# Designing a minibinder for a bacterial flavin reductase

The target was a bacterial flavin reductase family protein.

Target sequence: MQLDPKNELSEELRRTMRLWATGVTVVTTQFGQRRSGMTVSAFTSISLEPPRVLVLLQKESVTCRLIRKSRIFAVSILGEGQEAISRQFAGLTALPEGADRFNGVRFVSHSTGSPVLADALAWMDCRVLRVINAGTHYMISGEVLATGRKESRSRPLVYQNRKYWRLAHSEPEI

Starting minibinder: DKSAAEQFMDALENDPELSDDLEKILEHLRRMIREASAKGMDPQEASVMAHLLPFFQRMVDEQNQ

All structures and binding outcomes here are predictions drawn from modelled interfaces, and none was measured.

## The binder's C-terminal helix

The first candidate changed P to G at position 54, where the binder's proline rested against target W20. The predicted call was reduced binding. The model could not place this variant reliably, so its contacts were unknown. In this sequence, the proline's contact or stiffness may have helped hold the helix in position.

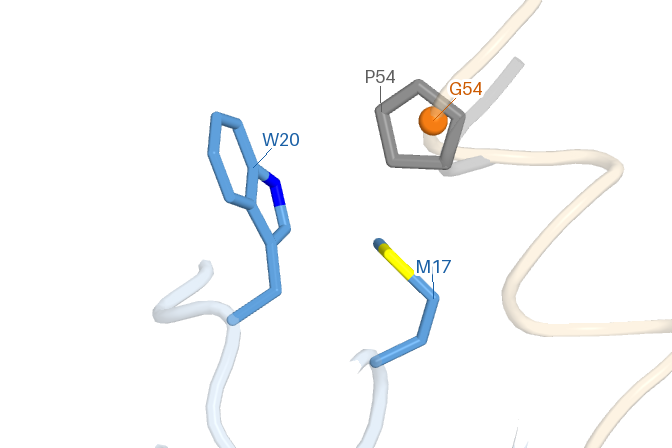
P to G at binder position 54 near target M17 and W20, with the old side chain gray, the new one orange and target residues blue. These views use one predicted model apiece and draw its polar contacts as dashes; the description keeps to bonds found in a majority of the models.

The next candidate combined P to K at position 54 with E to F at position 62, whose glutamate only grazed target H137. According to the prediction, the pair made the binder worse at holding the target. No dependable pose emerged, and the effects of the two edits could not be separated.

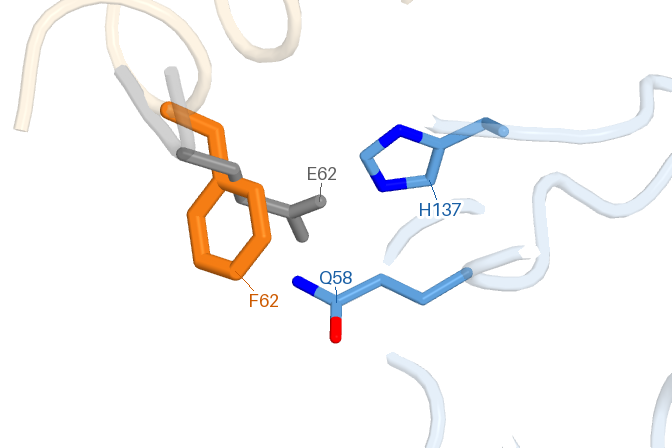
E to F at binder position 62, with target Q58 and H137.

Another pair followed: H to K at position 51 and F to W at position 55. The histidine had brushed target T44, while the phenylalanine lay against target A42, F43, T44, L54 and L56. The predicted outcome was a gain, and this became the running best.

K51 formed a hydrogen bond with target T44, and W55 kept the phenylalanine's partners. In the binder's first helix, F8 and M9 picked up target M139, and M9 traded target L54 and R130 for I132. A larger ring may have filled the surface better, or the hydrogen bond may have helped, but neither edit was tested alone.

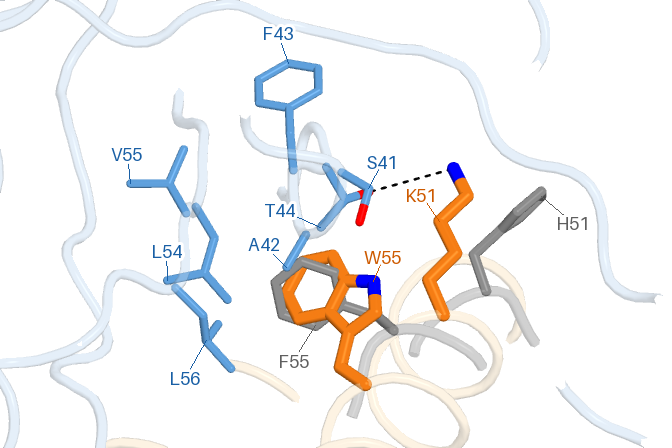
F to W at binder position 55 and H to K at position 51, with target residues including A42, F43, T44, L54 and L56.

## The hydrophobic patch around target M139

The edit F to V at position 8 shortened a side chain that leaned on target M139. It left the design a far weaker predicted binder, with no trustworthy pose. Valine is also hydrophobic, so the likely problem was lost reach and bulk, perhaps compounded by its poorer fit in helices.

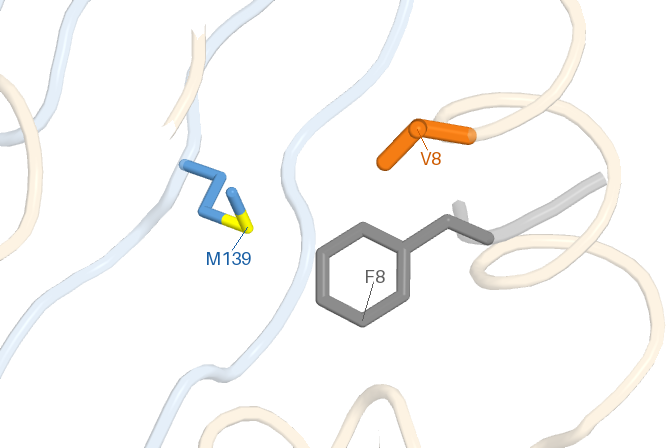
F to V at binder position 8, with target M139.

Next came F to D at position 56, where the ring touched target L56, A134 and M139. Carrying this edit, the binder formed a much weaker predicted interaction than the running best, and its placement was uncertain. Removing the ring probably gave up hydrophobic contact, and a carboxylate is costly to bury among nonpolar groups.

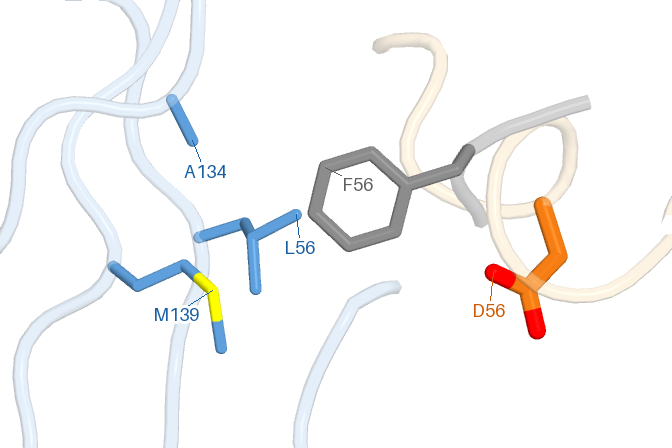
F to D at binder position 56, with target L56, A134 and M139.

In the binder's third helix, L to K at position 22 replaced a leucine lying against the target loop at G135 and T136. Here, predicted binding got much worse, and the model settled on no clear arrangement. Leucine can cover a loop without needing a polar partner, whereas lysine's charged tip may have been left poorly solvated.

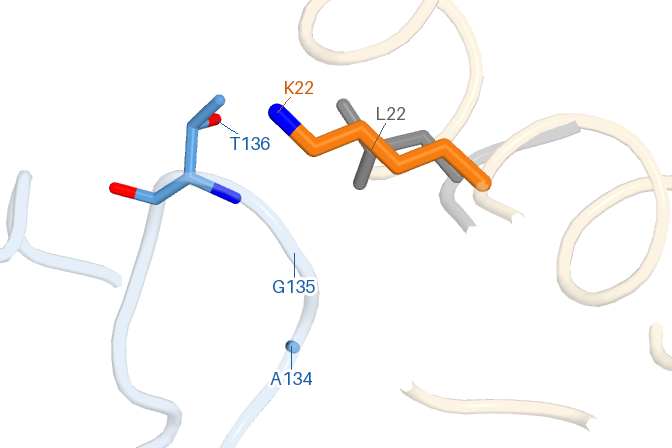
L to K at binder position 22, with target A134, G135 and T136.

## Target R130 and the target helix around R14

The edit E to G at position 13 removed a glutamate that made a salt bridge with target R130. The predicted call was sharply reduced binding. There was no reliable pose to inspect, but glycine cannot pair with arginine and tends to loosen helices, so either effect could have contributed.

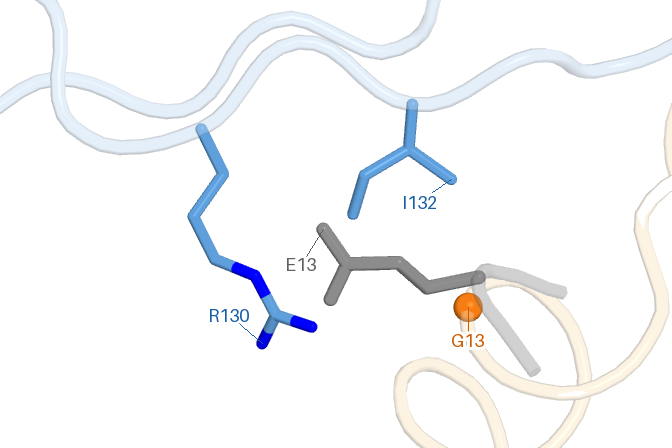
E to G at binder position 13, with target R130 and I132.

One turn away, D to Y at position 10 replaced another acidic partner of target R130. According to the prediction, this made the binder far worse at holding the target, and no convincing complex was found. An aromatic ring can stack against arginine, but here it apparently could not substitute for a negative charge.

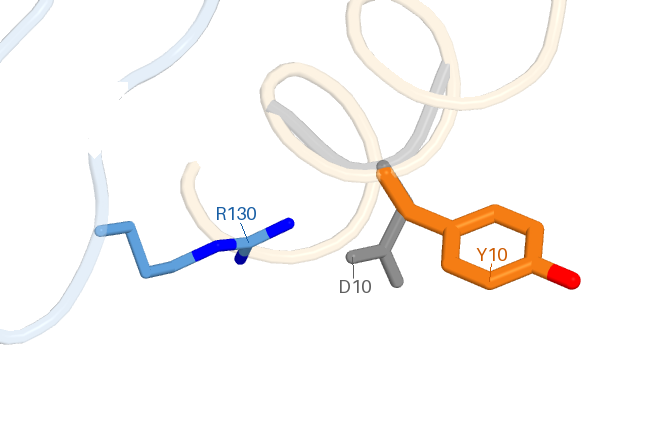
D to Y at binder position 10, with target R130.

The same substitution was then tried elsewhere, as D to Y at position 61. This aspartate touched target R14 and shared a hydrogen bond with it through the backbone. Against the running best, the predicted outcome was a loss.

Y61 kept those interactions and added target L13 and M17. Binder P54 gained target W20 and binder Q57 gained target M17, while binder F56 lost target A134. The bulky ring may have shifted the helix away from a better fit, though the contacts alone did not explain the loss.

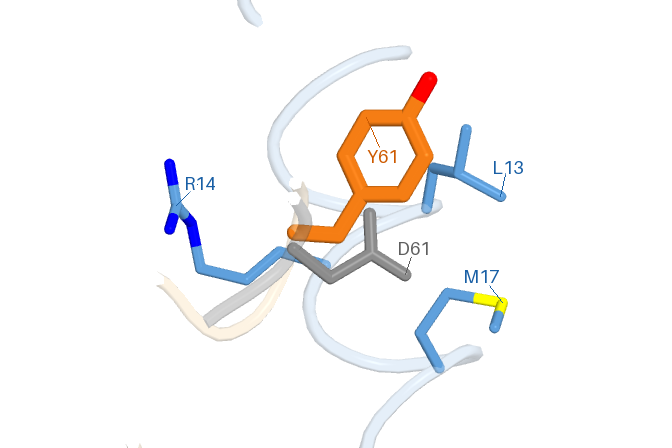
D to Y at binder position 61, with target L13, R14 and M17.

The edit D to H at position 10 revisited the salt bridge with target R130. It left the design a much weaker predicted binder, without a dependable pose. Histidine and tyrosine both add a ring and remove the negative charge, so their shared outcome suggested that the small carboxylate mattered.

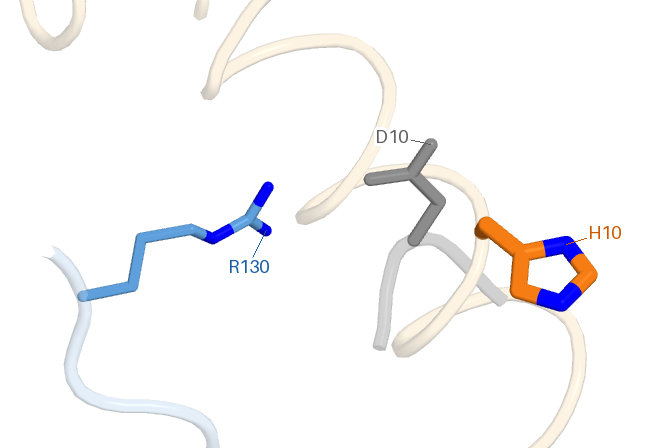
D to H at binder position 10, with target R130.

## The target strands around I46 and I132

The next edit was Q to F at position 44, where glutamine made only glancing contact with target I46. Carrying it, the binder formed a stronger predicted interaction, and the candidate became the running best. F44 lay against target I46 and S47, and binder A5 now reached I46 too. The ring probably covered an exposed hydrophobic side chain that glutamine had left largely unused.

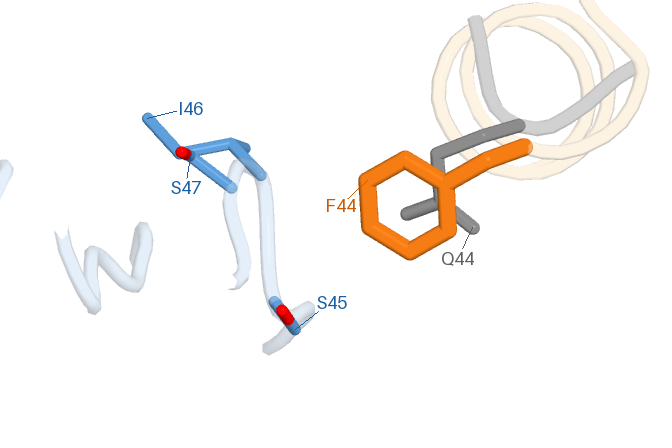
Q to F at binder position 44, with target S45, I46 and S47.

One candidate joined F to A at position 56 with R to I at position 58. The phenylalanine contacted target L56, A134 and M139, whereas the arginine just skimmed target S41. With this pair, predicted binding got much worse, and the pose was unresolved. Losing the ring was a plausible cause, given the earlier aspartate result, but the isoleucine could also have contributed.

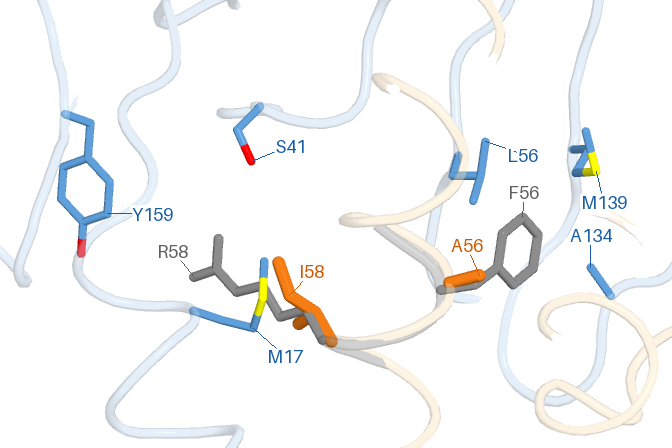
F to A at binder position 56 and R to I at position 58, with target residues including S41, L56, A134 and M139.

The edit M to V at position 9 altered a side chain now resting on target R130 and I132. The predicted call was greatly reduced binding.

Yet V9 kept both partners and added target L54 and M139. Binder L12 also gained target M139, while binder F56 lost it. The short, branched valine may have disturbed how the helices shared this patch. Touching more residues did not mean fitting better.

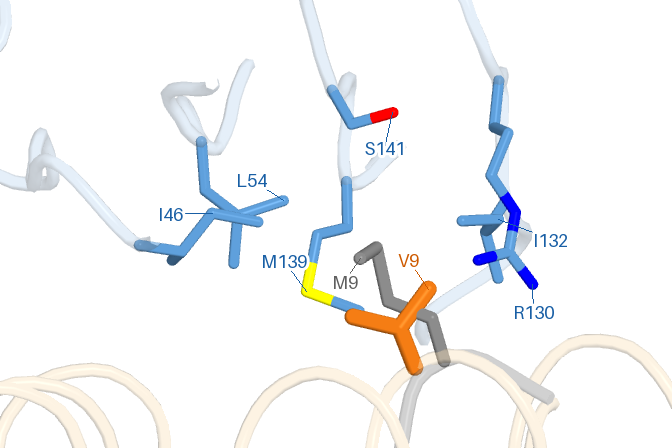
M to V at binder position 9, with target residues including L54, R130, I132 and M139.

Then came A to L at position 5, where alanine touched target I46. According to the prediction, this made the binder better at holding the target, and the edit was carried forward. L5 had the same partner, so the likely benefit was fuller coverage of I46 by a larger side chain that also suits helices.

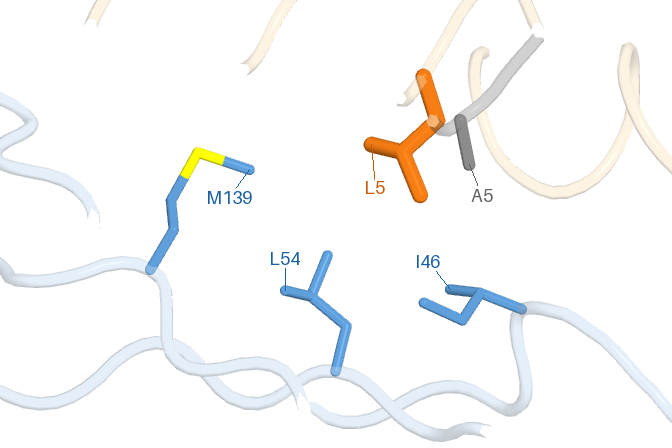
A to L at binder position 5, with target I46, L54 and M139.

## The edges of the interface

The edit P to G at position 54 returned in the updated sequence, where the proline lay against target M17. With the running best as the comparison, the predicted outcome was a gain, and this candidate took its place.

G54 hardly reached target M17, and binder E6 lost its salt bridge with target R52, so the contacts did not explain the improvement. Once other residues anchored the binder, removing a proline may have let the helix settle. The same edit had hurt in the starting design, showing that its effect depended on the surrounding sequence.

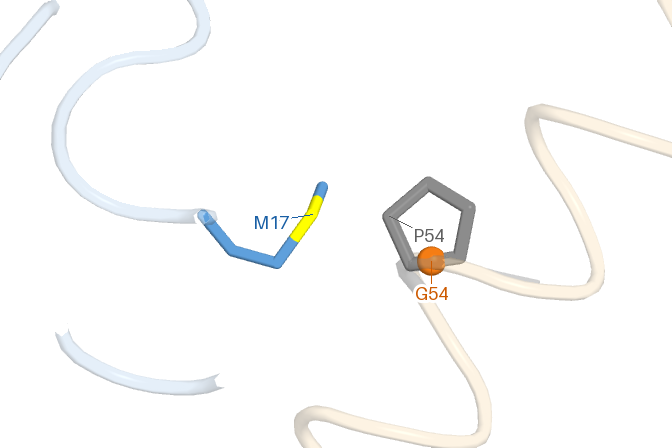
P to G at binder position 54, with target M17.

The edit R to S at position 58 replaced an arginine with no persistent target contact. It left the design an about equally good predicted binder and was not kept. Serine found no steady partner either, suggesting that this position contributed little directly.

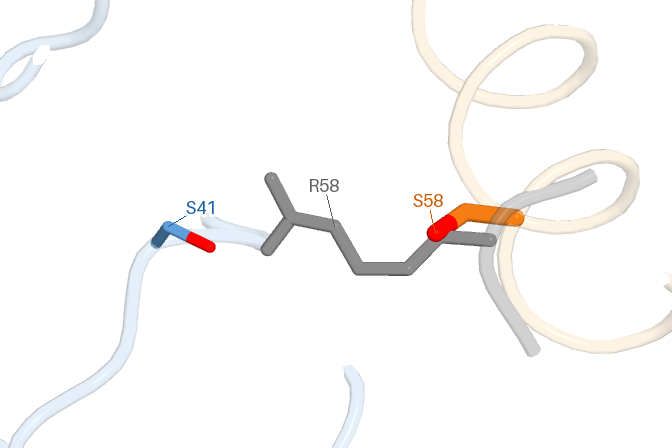
R to S at binder position 58, with target S41.

Next was D to T at position 61, whose aspartate now only brushed target S10, L13 and R14. The predicted interaction roughly matched that of the running best, which stayed in place. T61 touched target R14 and regained the hydrogen bond through the backbone. Taken with the tyrosine result, this suggested that size mattered more than charge here.

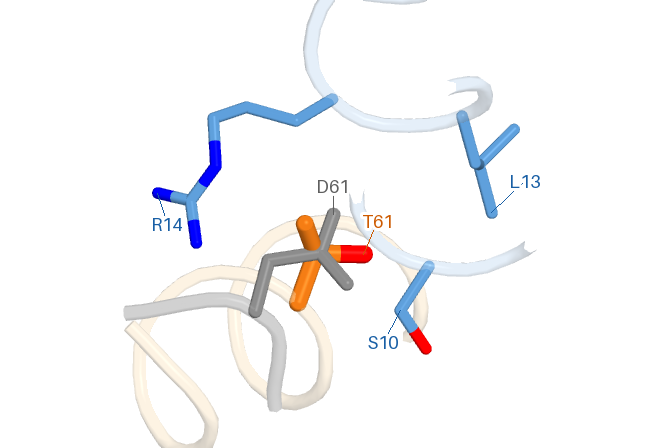
D to T at binder position 61, with target S10, L13 and R14.

The edit S to A at position 19 removed a hydroxyl from a residue that hydrogen-bonded with target N133 and, backbone to backbone, with target G135. Predicted binding stayed about where it was, and the edit was not kept. A19 lost the hydrogen bonds to N133 but still touched it and retained the G135 bond. Backbone placement probably mattered more than the hydroxyl.

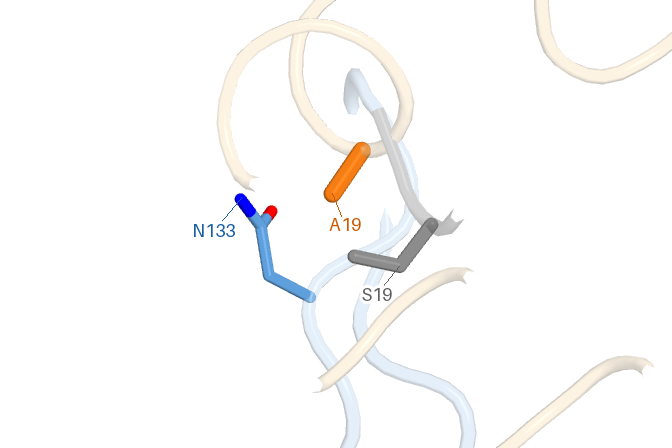
S to A at binder position 19, with target N133.

## What the target asks of a binder

The best design carried A to L at position 5, Q to F at 44, H to K at 51, P to G at 54 and F to W at 55. It was predicted to bind far better than the start, with a confidently modelled interface.

Final sequence: DKSALEQFMDALENDPELSDDLEKILEHLRRMIREASAKGMDPFEASVMAKLLGWFQRMVDEQNQ

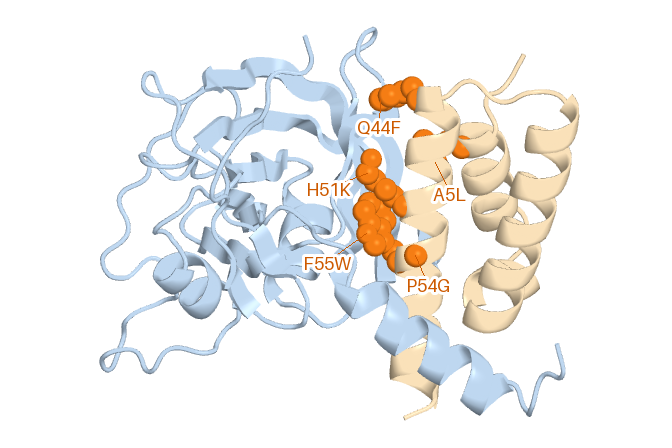
The final complex, with the target pale blue, the binder pale orange and side chains that differ from the start as orange spheres.

The predictions favored substantial hydrophobic side chains over the target's strands: binder L5 and F44 on target I46, and binder F8, M9 and F56 across target I132, M139 and L56. Binder W55 covered target A42 through T44, though its benefit was never separated from that of K51. Binder L22 supplied a nonpolar cover for the target's G135 loop, and the acidic binder residues D10 and E13 paired with target R130.

Binder positions 19, 58 and 61 tolerated small replacements, while glycine at 54 was favored only in the later background. The predictions argued against shrinking the central hydrophobic residues, putting charge at binder positions 22 or 56, removing either acid facing target R130, or placing a bulky ring at binder position 61.